Designing a nanobody against ribosomal protein bS18

Small ribosomal subunit protein bS18, here from Alphaproteobacteria, poses a problem of mixed chemistry. The site in question combines helices with loops, and its nonpolar side chains lie among charged and polar ones. A binder must cover the nonpolar surface while leaving nearby polar groups with partners, supplied either by its own atoms or by water.

The target sequence is: MRKNNLNAKTRSCPLEGVGADLINYKNIKLLEQFVSERGKILPSRITGVHAKKQRALKKEIKRARALALLPYEYI

The starting binder, a nanobody of 121 residues, is: QVQLQESGGGLVQAGGSLRLSCAASGRSISDNLMGWYRQAPGKERELVATILVGGTTDYADSVRGRFTIARDNAKNTVYLQMNSLNPEDTAVYYCNAIRLNRRELGRYDYWGQGTQVTVSS

Here is the predicted structure of the unmutated complex.
């Protein structure tokens, strides 16, 4: 068995300790961390973000795009 | 590869303060999501504080108002200022870094070895 046990809670979700109210279209620096260099919303299987917060991320990123605060996906 | 080394732990009286440091080497942590965790004997490891790349922070309810996480990218170090300590804060404290590779769509997790904090009544 590996030393650090790898059972730390944030191994599953990097936003576990971040209140859902901080996941909003105005907090662009937070949202950018979950968008690829090509503008794609990072899938939860890569980031480990739990379903509830992933839905909030998607919602707020799409809102930010509609308000021209974040770019859309590049081709 | 990132290596994380915690320091600043020790024995302190209830009501006292400690400042933990997490020095990183091997790679800059400026683009990492950083966190402090703790594990008391017989308990599961729990998230204490987190700081994101853009400066967003949050805390476990049990430490909110008493602990402050901070990042110094120039020194490649993350800190945890712990005030008004009580015996329930006794634990091994671990530094954690998560790097999301936005180009190649990967995730990397790094952990320190931990530093003991003991708060006597």

All structures and binding outcomes described here are computed, and none is measured. Residues are numbered sequentially along each chain, with no antibody numbering scheme. Edits always concern the binder, and each candidate is compared with the parent sequence, the best design up to that point.

In the starting model, the binder's first complementarity-determining loop (CDR1) touches target Gln33. CDR2 lies against target Gly17, Val18 and Leu30, while CDR3 spans target Pro14, the stretch from Glu32 to Glu37, and Leu42 and Thr47.

1. Introduced together into CDR3, Leu105Val and Gly106Asp are a predicted improvement for binding. Leu105 only grazes target Ser36, Leu42 and Ile46, whereas Val105 settles against Leu42 and Ile46, suggesting that a compact, branched side chain fits this nonpolar patch. Asp106, like the glycine, hardly reaches Ile46. Binder Arg102 also gains a hydrogen bond to the backbone of target Ser36. Neither edit can be credited alone, and both enter the parent sequence.

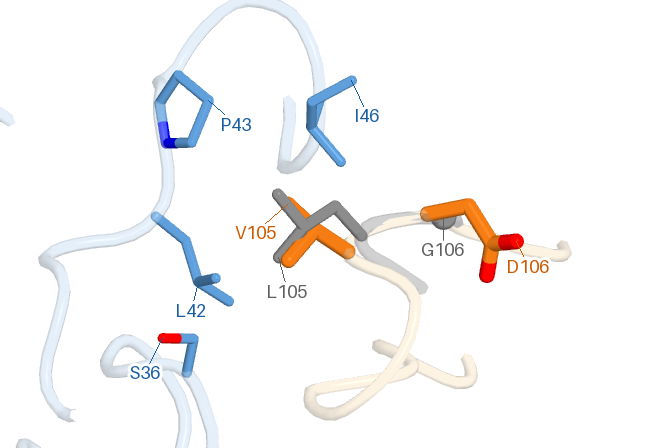
Leu105Val and Gly106Asp beside target Ser36, Leu42, Pro43 and Ile46, with old side chains gray, new ones orange and target residues blue. Throughout, dashed lines are the polar contacts of just the one model drawn; a bond that most other predictions lack is treated as absent in the text.

2. The predicted effect of Thr56Ile, in CDR2, is a reduction in binding relative to the parent sequence. Thr56 touches target Leu22 and hydrogen-bonds to Asn27. Isoleucine rests against Asn27 and Leu30 but has no hydroxyl to make that bond, and other binder contacts with target Gly17 and Leu22 disappear. In this setting, the added hydrocarbon apparently fails to repay those losses, and the edit is dropped.

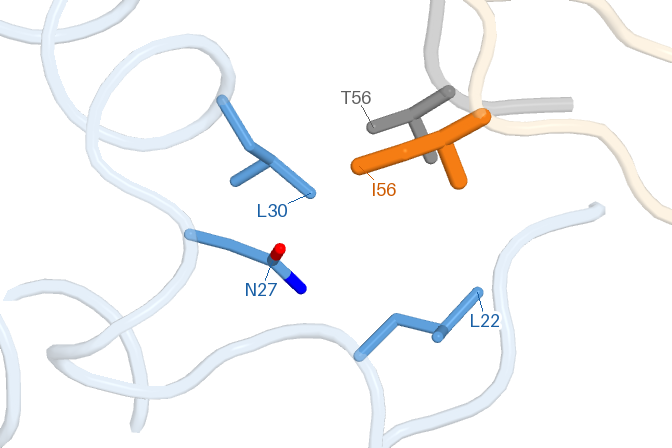
Thr56Ile with target Leu22, Asn27 and Leu30.

3. The Gly54Ala variant loses predicted affinity. This CDR2 glycine lies at the fringe of target Lys29 and Gln33, and the new methyl group makes contact with Lys29. However, binder Thr56 and Arg107 lose their hydrogen bonds to target Asn27 and Ser12, respectively. Glycine may permit a loop shape that alanine disfavors, and it is retained.

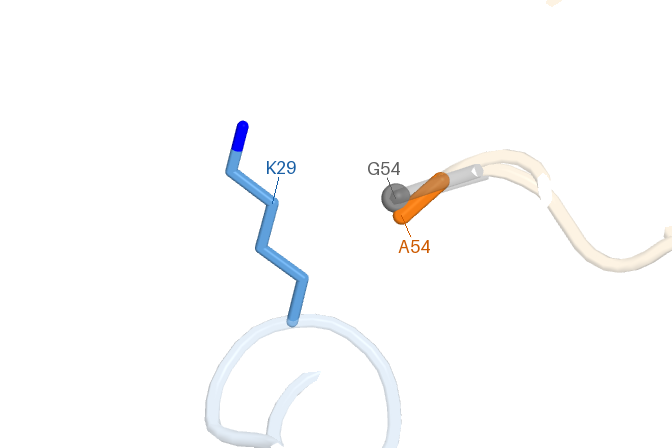
Gly54Ala next to target Lys29.

4. The candidate combining Leu33Phe, Leu52Val and Thr56Ile is predicted to bind more avidly than the parent sequence. In CDR1, Leu33 touches only target Gln33, while the phenylalanine ring also reaches Pro14, Leu30 and Phe34, a nonpolar cluster well suited to an aromatic group. The binder shifts on the target: position 52 exchanges Leu30 for Val18, and Ile56 keeps the Leu22 contact without the bond to Asn27. Binder Val53 gains contact with target Lys29 but loses its backbone hydrogen bond to Gln33.

The ring is a plausible source of the gain, although this candidate does not isolate it. Since Thr56Ile alone is unfavorable, its companions either outweigh it or alter its surroundings. All three edits are carried forward.

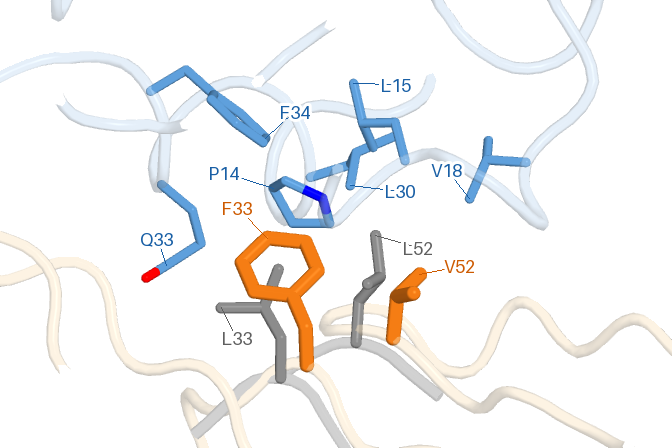
Leu33Phe and Leu52Val among target Pro14, Leu15, Val18, Leu30, Gln33 and Phe34.

5. Relative to the parent sequence, Asn101Asp makes the modelled interaction stronger. Neither residue at this CDR3 position has a lasting contact with the target, and binder Tyr37 loses a hydrogen bond to target Ser12, so the contacts do not explain the gain. An added negative charge might suit this basic target or steady the arginine-rich loop. Asp101 joins the parent sequence.

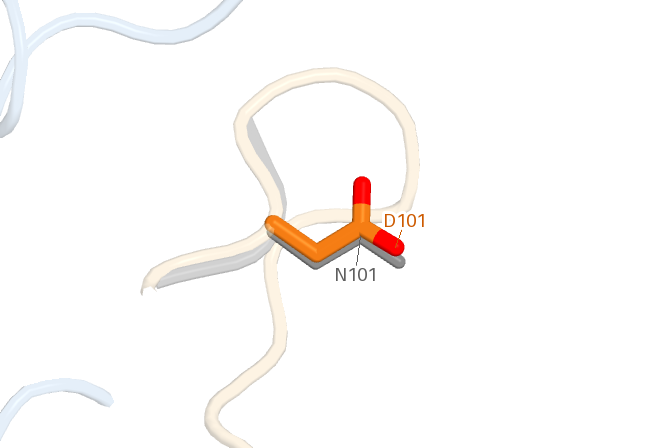
Asn101Asp, with no target residue close enough to be drawn.

6. Introduced into CDR3, Asp109Phe is a large predicted setback for binding. The aspartate has no persistent target contact, whereas the ring meets Lys3, Asn4 and Ser12 near the target's N terminus. The binder moves, its Tyr37 engages target Glu16, and CDR2 loses contacts with Val18 and Lys29. A ring among polar residues seems a poor exchange for that packing, and the loss of negative charge may add to the cost. Asp109 stays.

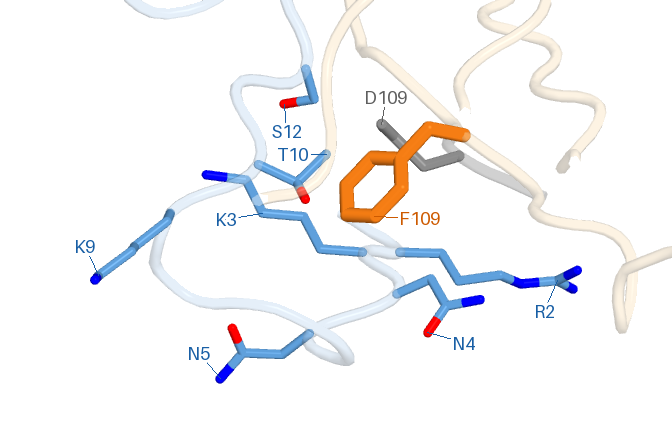
Asp109Phe near the target's N-terminal residues, including Lys3, Asn4 and Ser12.

7. The joint effect of Ile56Ser, Ile98Thr and Arg102Tyr is a sharp reduction in predicted binding. Ser56 keeps target Leu22 but gives up Val18, which Ile56 also reaches in the parent sequence. In CDR3, Thr98 loses the isoleucine's contact with Pro14. Tyr102 preserves the main-chain pairing with target Glu37 and bonds to Gln33, but lacks the arginine's hydrogen bonds to the Glu32 and Val35 backbone. Both nonpolar and polar contacts suffer, so the blame cannot be apportioned, and no edit is kept.

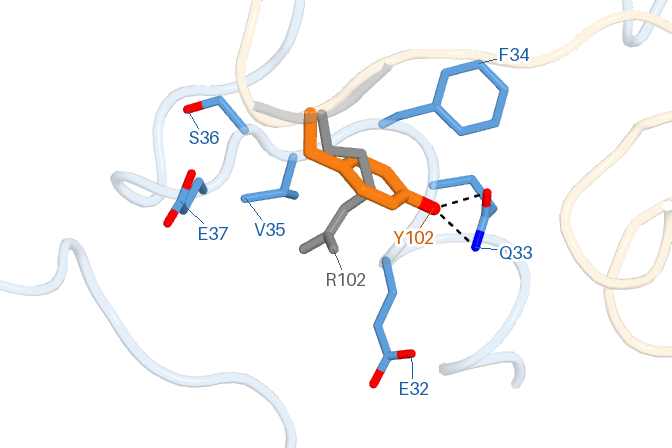
Arg102Tyr along the target stretch from Glu32 to Glu37.

8. The variant carrying Val52Phe, Ile56Thr and Asp58Ala, all in CDR2, loses predicted affinity. Phe52 extends from target Val18 to Leu15 and Leu30, while binder Phe33 loses Leu30, which hints that the rings compete for space. Thr56 restores the hydrogen bond to Asn27 at the expense of Val18 and Leu22. Ala58 keeps the aspartate's contact with Gly17 and adds Val18. The parent sequence stands.

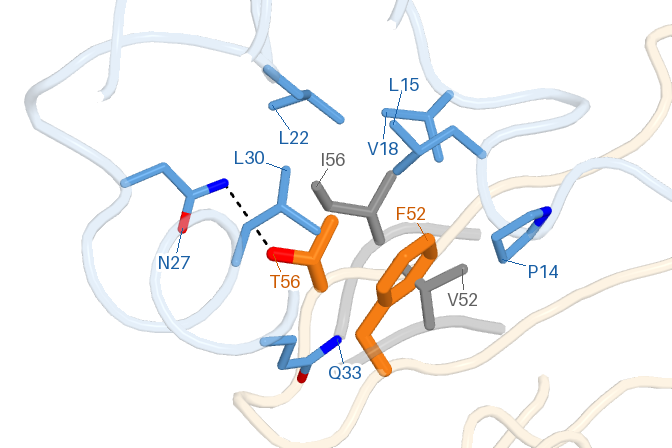
Val52Phe and Ile56Thr with target residues including Leu15, Val18, Leu22, Asn27 and Leu30.

9. With Ile98Tyr and Arg107Lys in CDR3, the binder is expected to bind far less avidly than the parent sequence. Tyr98 retains target Pro14, adds Arg11 and bonds to the Thr47 backbone. Arg107, however, has hydrogen bonds to Ser12 and the backbones of Ser12 and Thr47, and lies against Ile46 and Thr47, whereas lysine merely brushes the surface. Positive charge apparently cannot replace the broad guanidinium group, though the bulky tyrosine may also displace the lysine. Both edits are discarded.

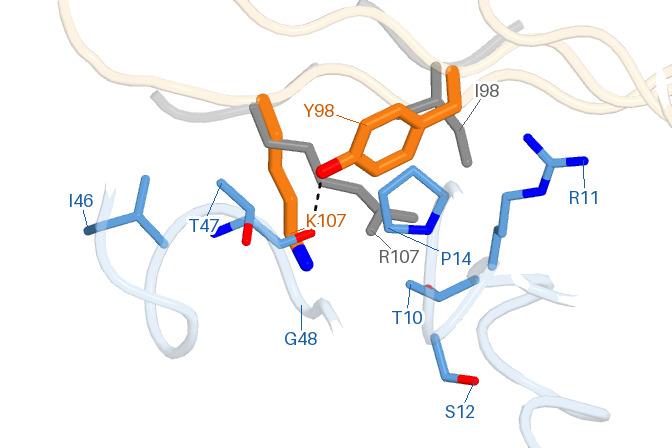
Ile98Tyr and Arg107Lys with target residues including Arg11, Ser12, Pro14, Ile46 and Thr47.

10. Relative to the parent sequence, Val52Phe with Ile56Thr makes the predicted interaction much weaker. Phe52 adds target Leu30 to Val18, while Thr56 keeps only Leu22 and forms no bond to Asn27. Binder contacts with target Lys29 and Glu32 are lost, suggesting a poorer overall fit. The pair fares worse here than in candidate 8, so Asp58Ala appears to soften the damage in this background. Neither edit is adopted.

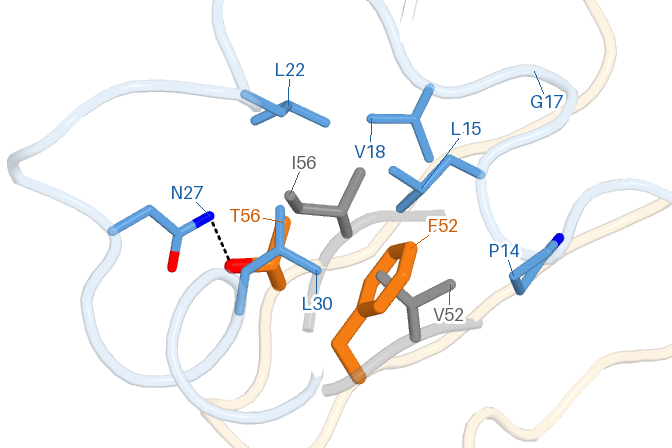
Val52Phe and Ile56Thr near target Val18, Leu22, Asn27 and Leu30.

11. Introduced alone, Arg107Gln is a predicted setback for binding. Glutamine preserves the hydrogen bonds to the target's Ser12 and Thr47 backbone and engages Arg11. It loses the additional bond to Ser12 and the close contact with Ile46 and Thr47. Arginine's reach and flat end group therefore seem to matter beyond backbone bonding, and it remains in place.

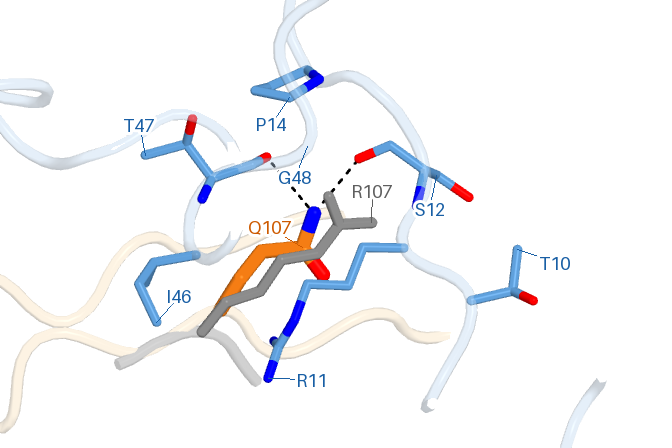
Arg107Gln with target residues including Arg11, Ser12, Ile46 and Thr47.

12. The combined effect of Thr57Ile, Leu100Met and Asp109Phe is a reduction in modelled binding. Position 57 in CDR2 goes from grazing target Gly17 to having no stable contact. In CDR3, Met100 keeps Phe34 and Thr47 but trades Leu42 for Gln33 and Ile46. Phe109 again meets the target's N-terminal region, now at Arg2, Lys3 and Ser12, and the binder again shifts. The loss is smaller than with Asp109Phe alone, so the other edits may compensate in part, but none is retained.

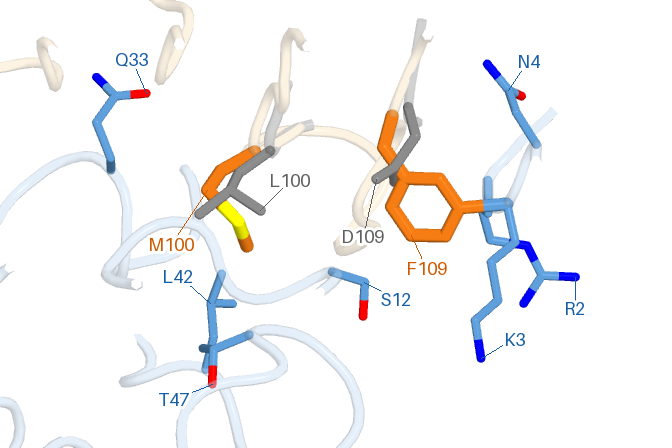
Leu100Met and Asp109Phe with target residues including Arg2, Lys3, Ser12, Gln33, Leu42 and Thr47.

13. The variant with Phe33Leu and Leu100Glu loses much of its predicted affinity. No reliable bound arrangement emerges, so new contacts cannot be assigned. In the parent sequence, Phe33 covers the cluster around target Leu30, and Leu100 lies against Phe34, Leu42 and Thr47. Earlier designs tolerate Leu33, which casts suspicion on placing a carboxylate against nonpolar surface, although the glutamate is not tested alone. Both edits are rejected.

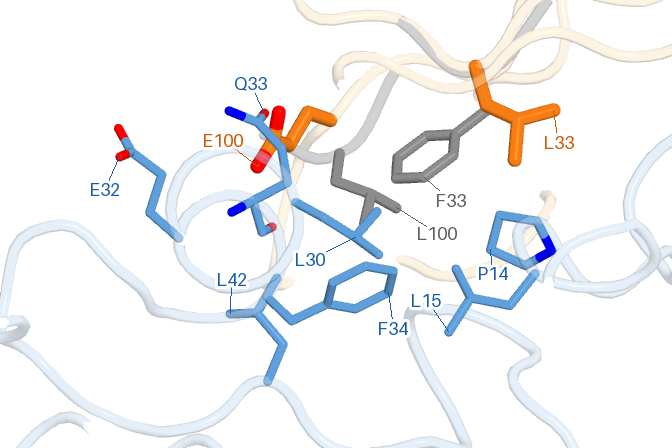
Phe33Leu and Leu100Glu laid onto the parent sequence's pose, with target residues including Pro14, Leu30, Gln33, Phe34 and Leu42.

14. The candidate bearing Ile56Gly, Ile98Val and Val105Leu is predicted to bind less avidly than the parent sequence. Gly56 loses target Val18 and scarcely reaches Leu22, Val98 loses Pro14, and Leu105 meets Ser36 in place of Leu42. The binder shifts, and its Leu100 also parts from target Leu42. Reduced nonpolar coverage at several places is a likely cause, and the parent sequence is unchanged.

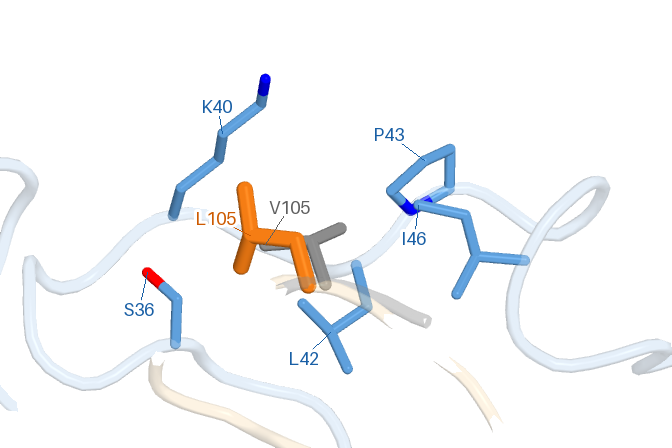
Val105Leu with target Ser36, Lys40, Leu42, Pro43 and Ile46.

15. Relative to the parent sequence, Arg102Asn makes the predicted interaction weaker. Asparagine keeps the hydrogen bonds to the target's Glu32 and Val35 backbone, adds one to the Gln33 backbone, and retains the pairing with Glu37. It no longer lies along Glu32 and Gln33, however, and binder Arg107 loses target Ile46. Arginine's length, or its charge near the target's glutamates, may be worth more than the added bond. Arg102 is kept.

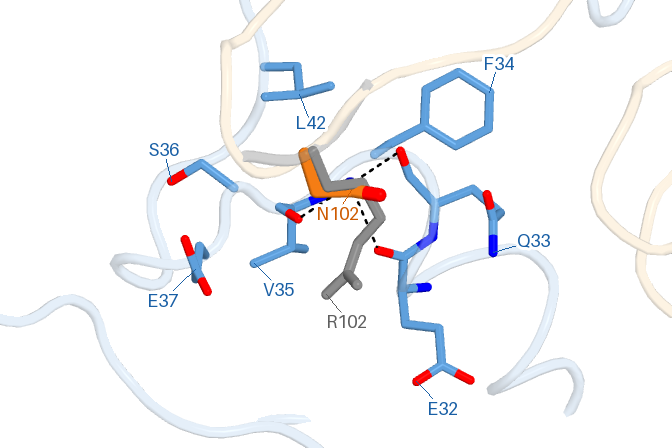
Arg102Asn beside target Glu32 to Glu37 and Leu42.

16. Introduced together, Phe33Asn and Val105Ala are a predicted setback for binding. Asn33 touches target Pro14 and hydrogen-bonds to Gln33, but leaves Leu30 and Phe34. Ala105 only skims Leu42, and as the binder shifts, its Leu100 loses that residue too. A new polar bond seems insufficient to offset the lost nonpolar contact, and neither edit goes forward.

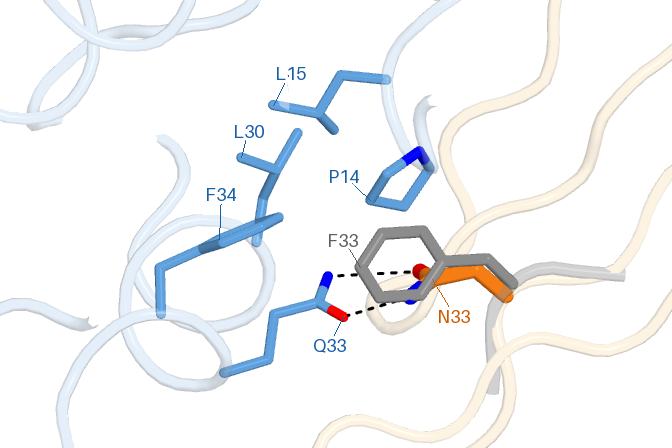
Phe33Asn with target Pro14, Leu15, Leu30, Gln33 and Phe34.

17. The predicted effect of Phe33Tyr is a large reduction in binding. Tyrosine keeps target Pro14 but loses Leu30, Gln33 and Phe34, and the displaced binder picks up contacts with target Arg2 and Leu6. Since the edit adds only a hydroxyl, the cluster probably offers that group neither room nor a suitable partner. Phe33 is retained.

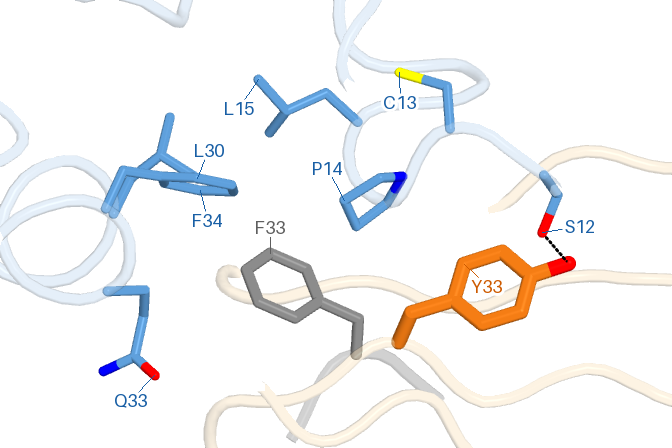
Phe33Tyr with target residues including Pro14, Leu30, Gln33 and Phe34.

The best design overall is candidate 5, which carries Leu33Phe, Leu52Val, Thr56Ile, Asn101Asp, Leu105Val and Gly106Asp. It is predicted to bind far better than the starting nanobody, and its interface is modelled with confidence, although framework Arg45 lies close to the like-charged target Lys9.

Its sequence is: QVQLQESGGGLVQAGGSLRLSCAASGRSISDNFMGWYRQAPGKERELVATIVVGGITDYADSVRGRFTIARDNAKNTVYLQMNSLNPEDTAVYYCNAIRLDRREVDRYDYWGQGTQVTVSS

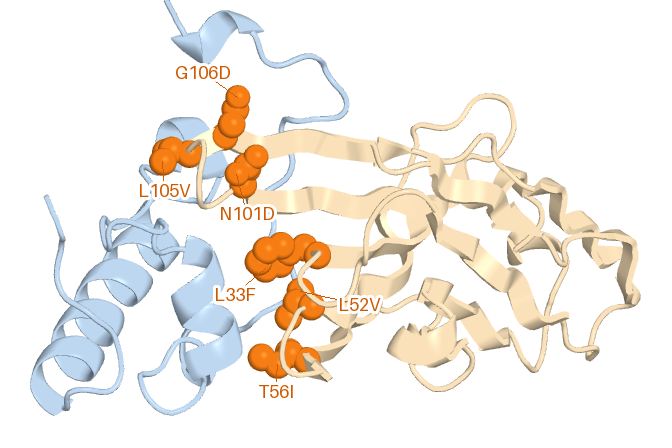
The final complex, with the target pale blue, the binder pale orange and side chains that differ from the start as orange spheres.

For this target, the predictions favor closely fitted nonpolar side chains supported by arginines that bond to the target's backbone. Binder position 33 suits phenylalanine, which covers target Pro14, Leu30, Gln33 and Phe34. Binder Leu100 and Val105 cover the patch around target Leu42, Ile98 meets Pro14, and Val52 and Ile56 share Val18, though these preferences rest largely on combined edits. Arg102 is favored along target Glu32 to Glu37, and Arg107 between target Ser12 and Thr47. Away from steady contact, the predictions prefer glycine at binder position 54 and aspartate at 101 and 109.

The changes to avoid, on the same computed evidence, are a hydroxyl on the ring at 33, a shorter replacement for either arginine, an aromatic group at 109 and probably a negative charge at 100. Phenylalanine at 52 is also disfavored alongside Thr56. New contacts tend to pay only when the binder keeps its hold on the nonpolar surface and its hydrogen bonds to the target's backbone.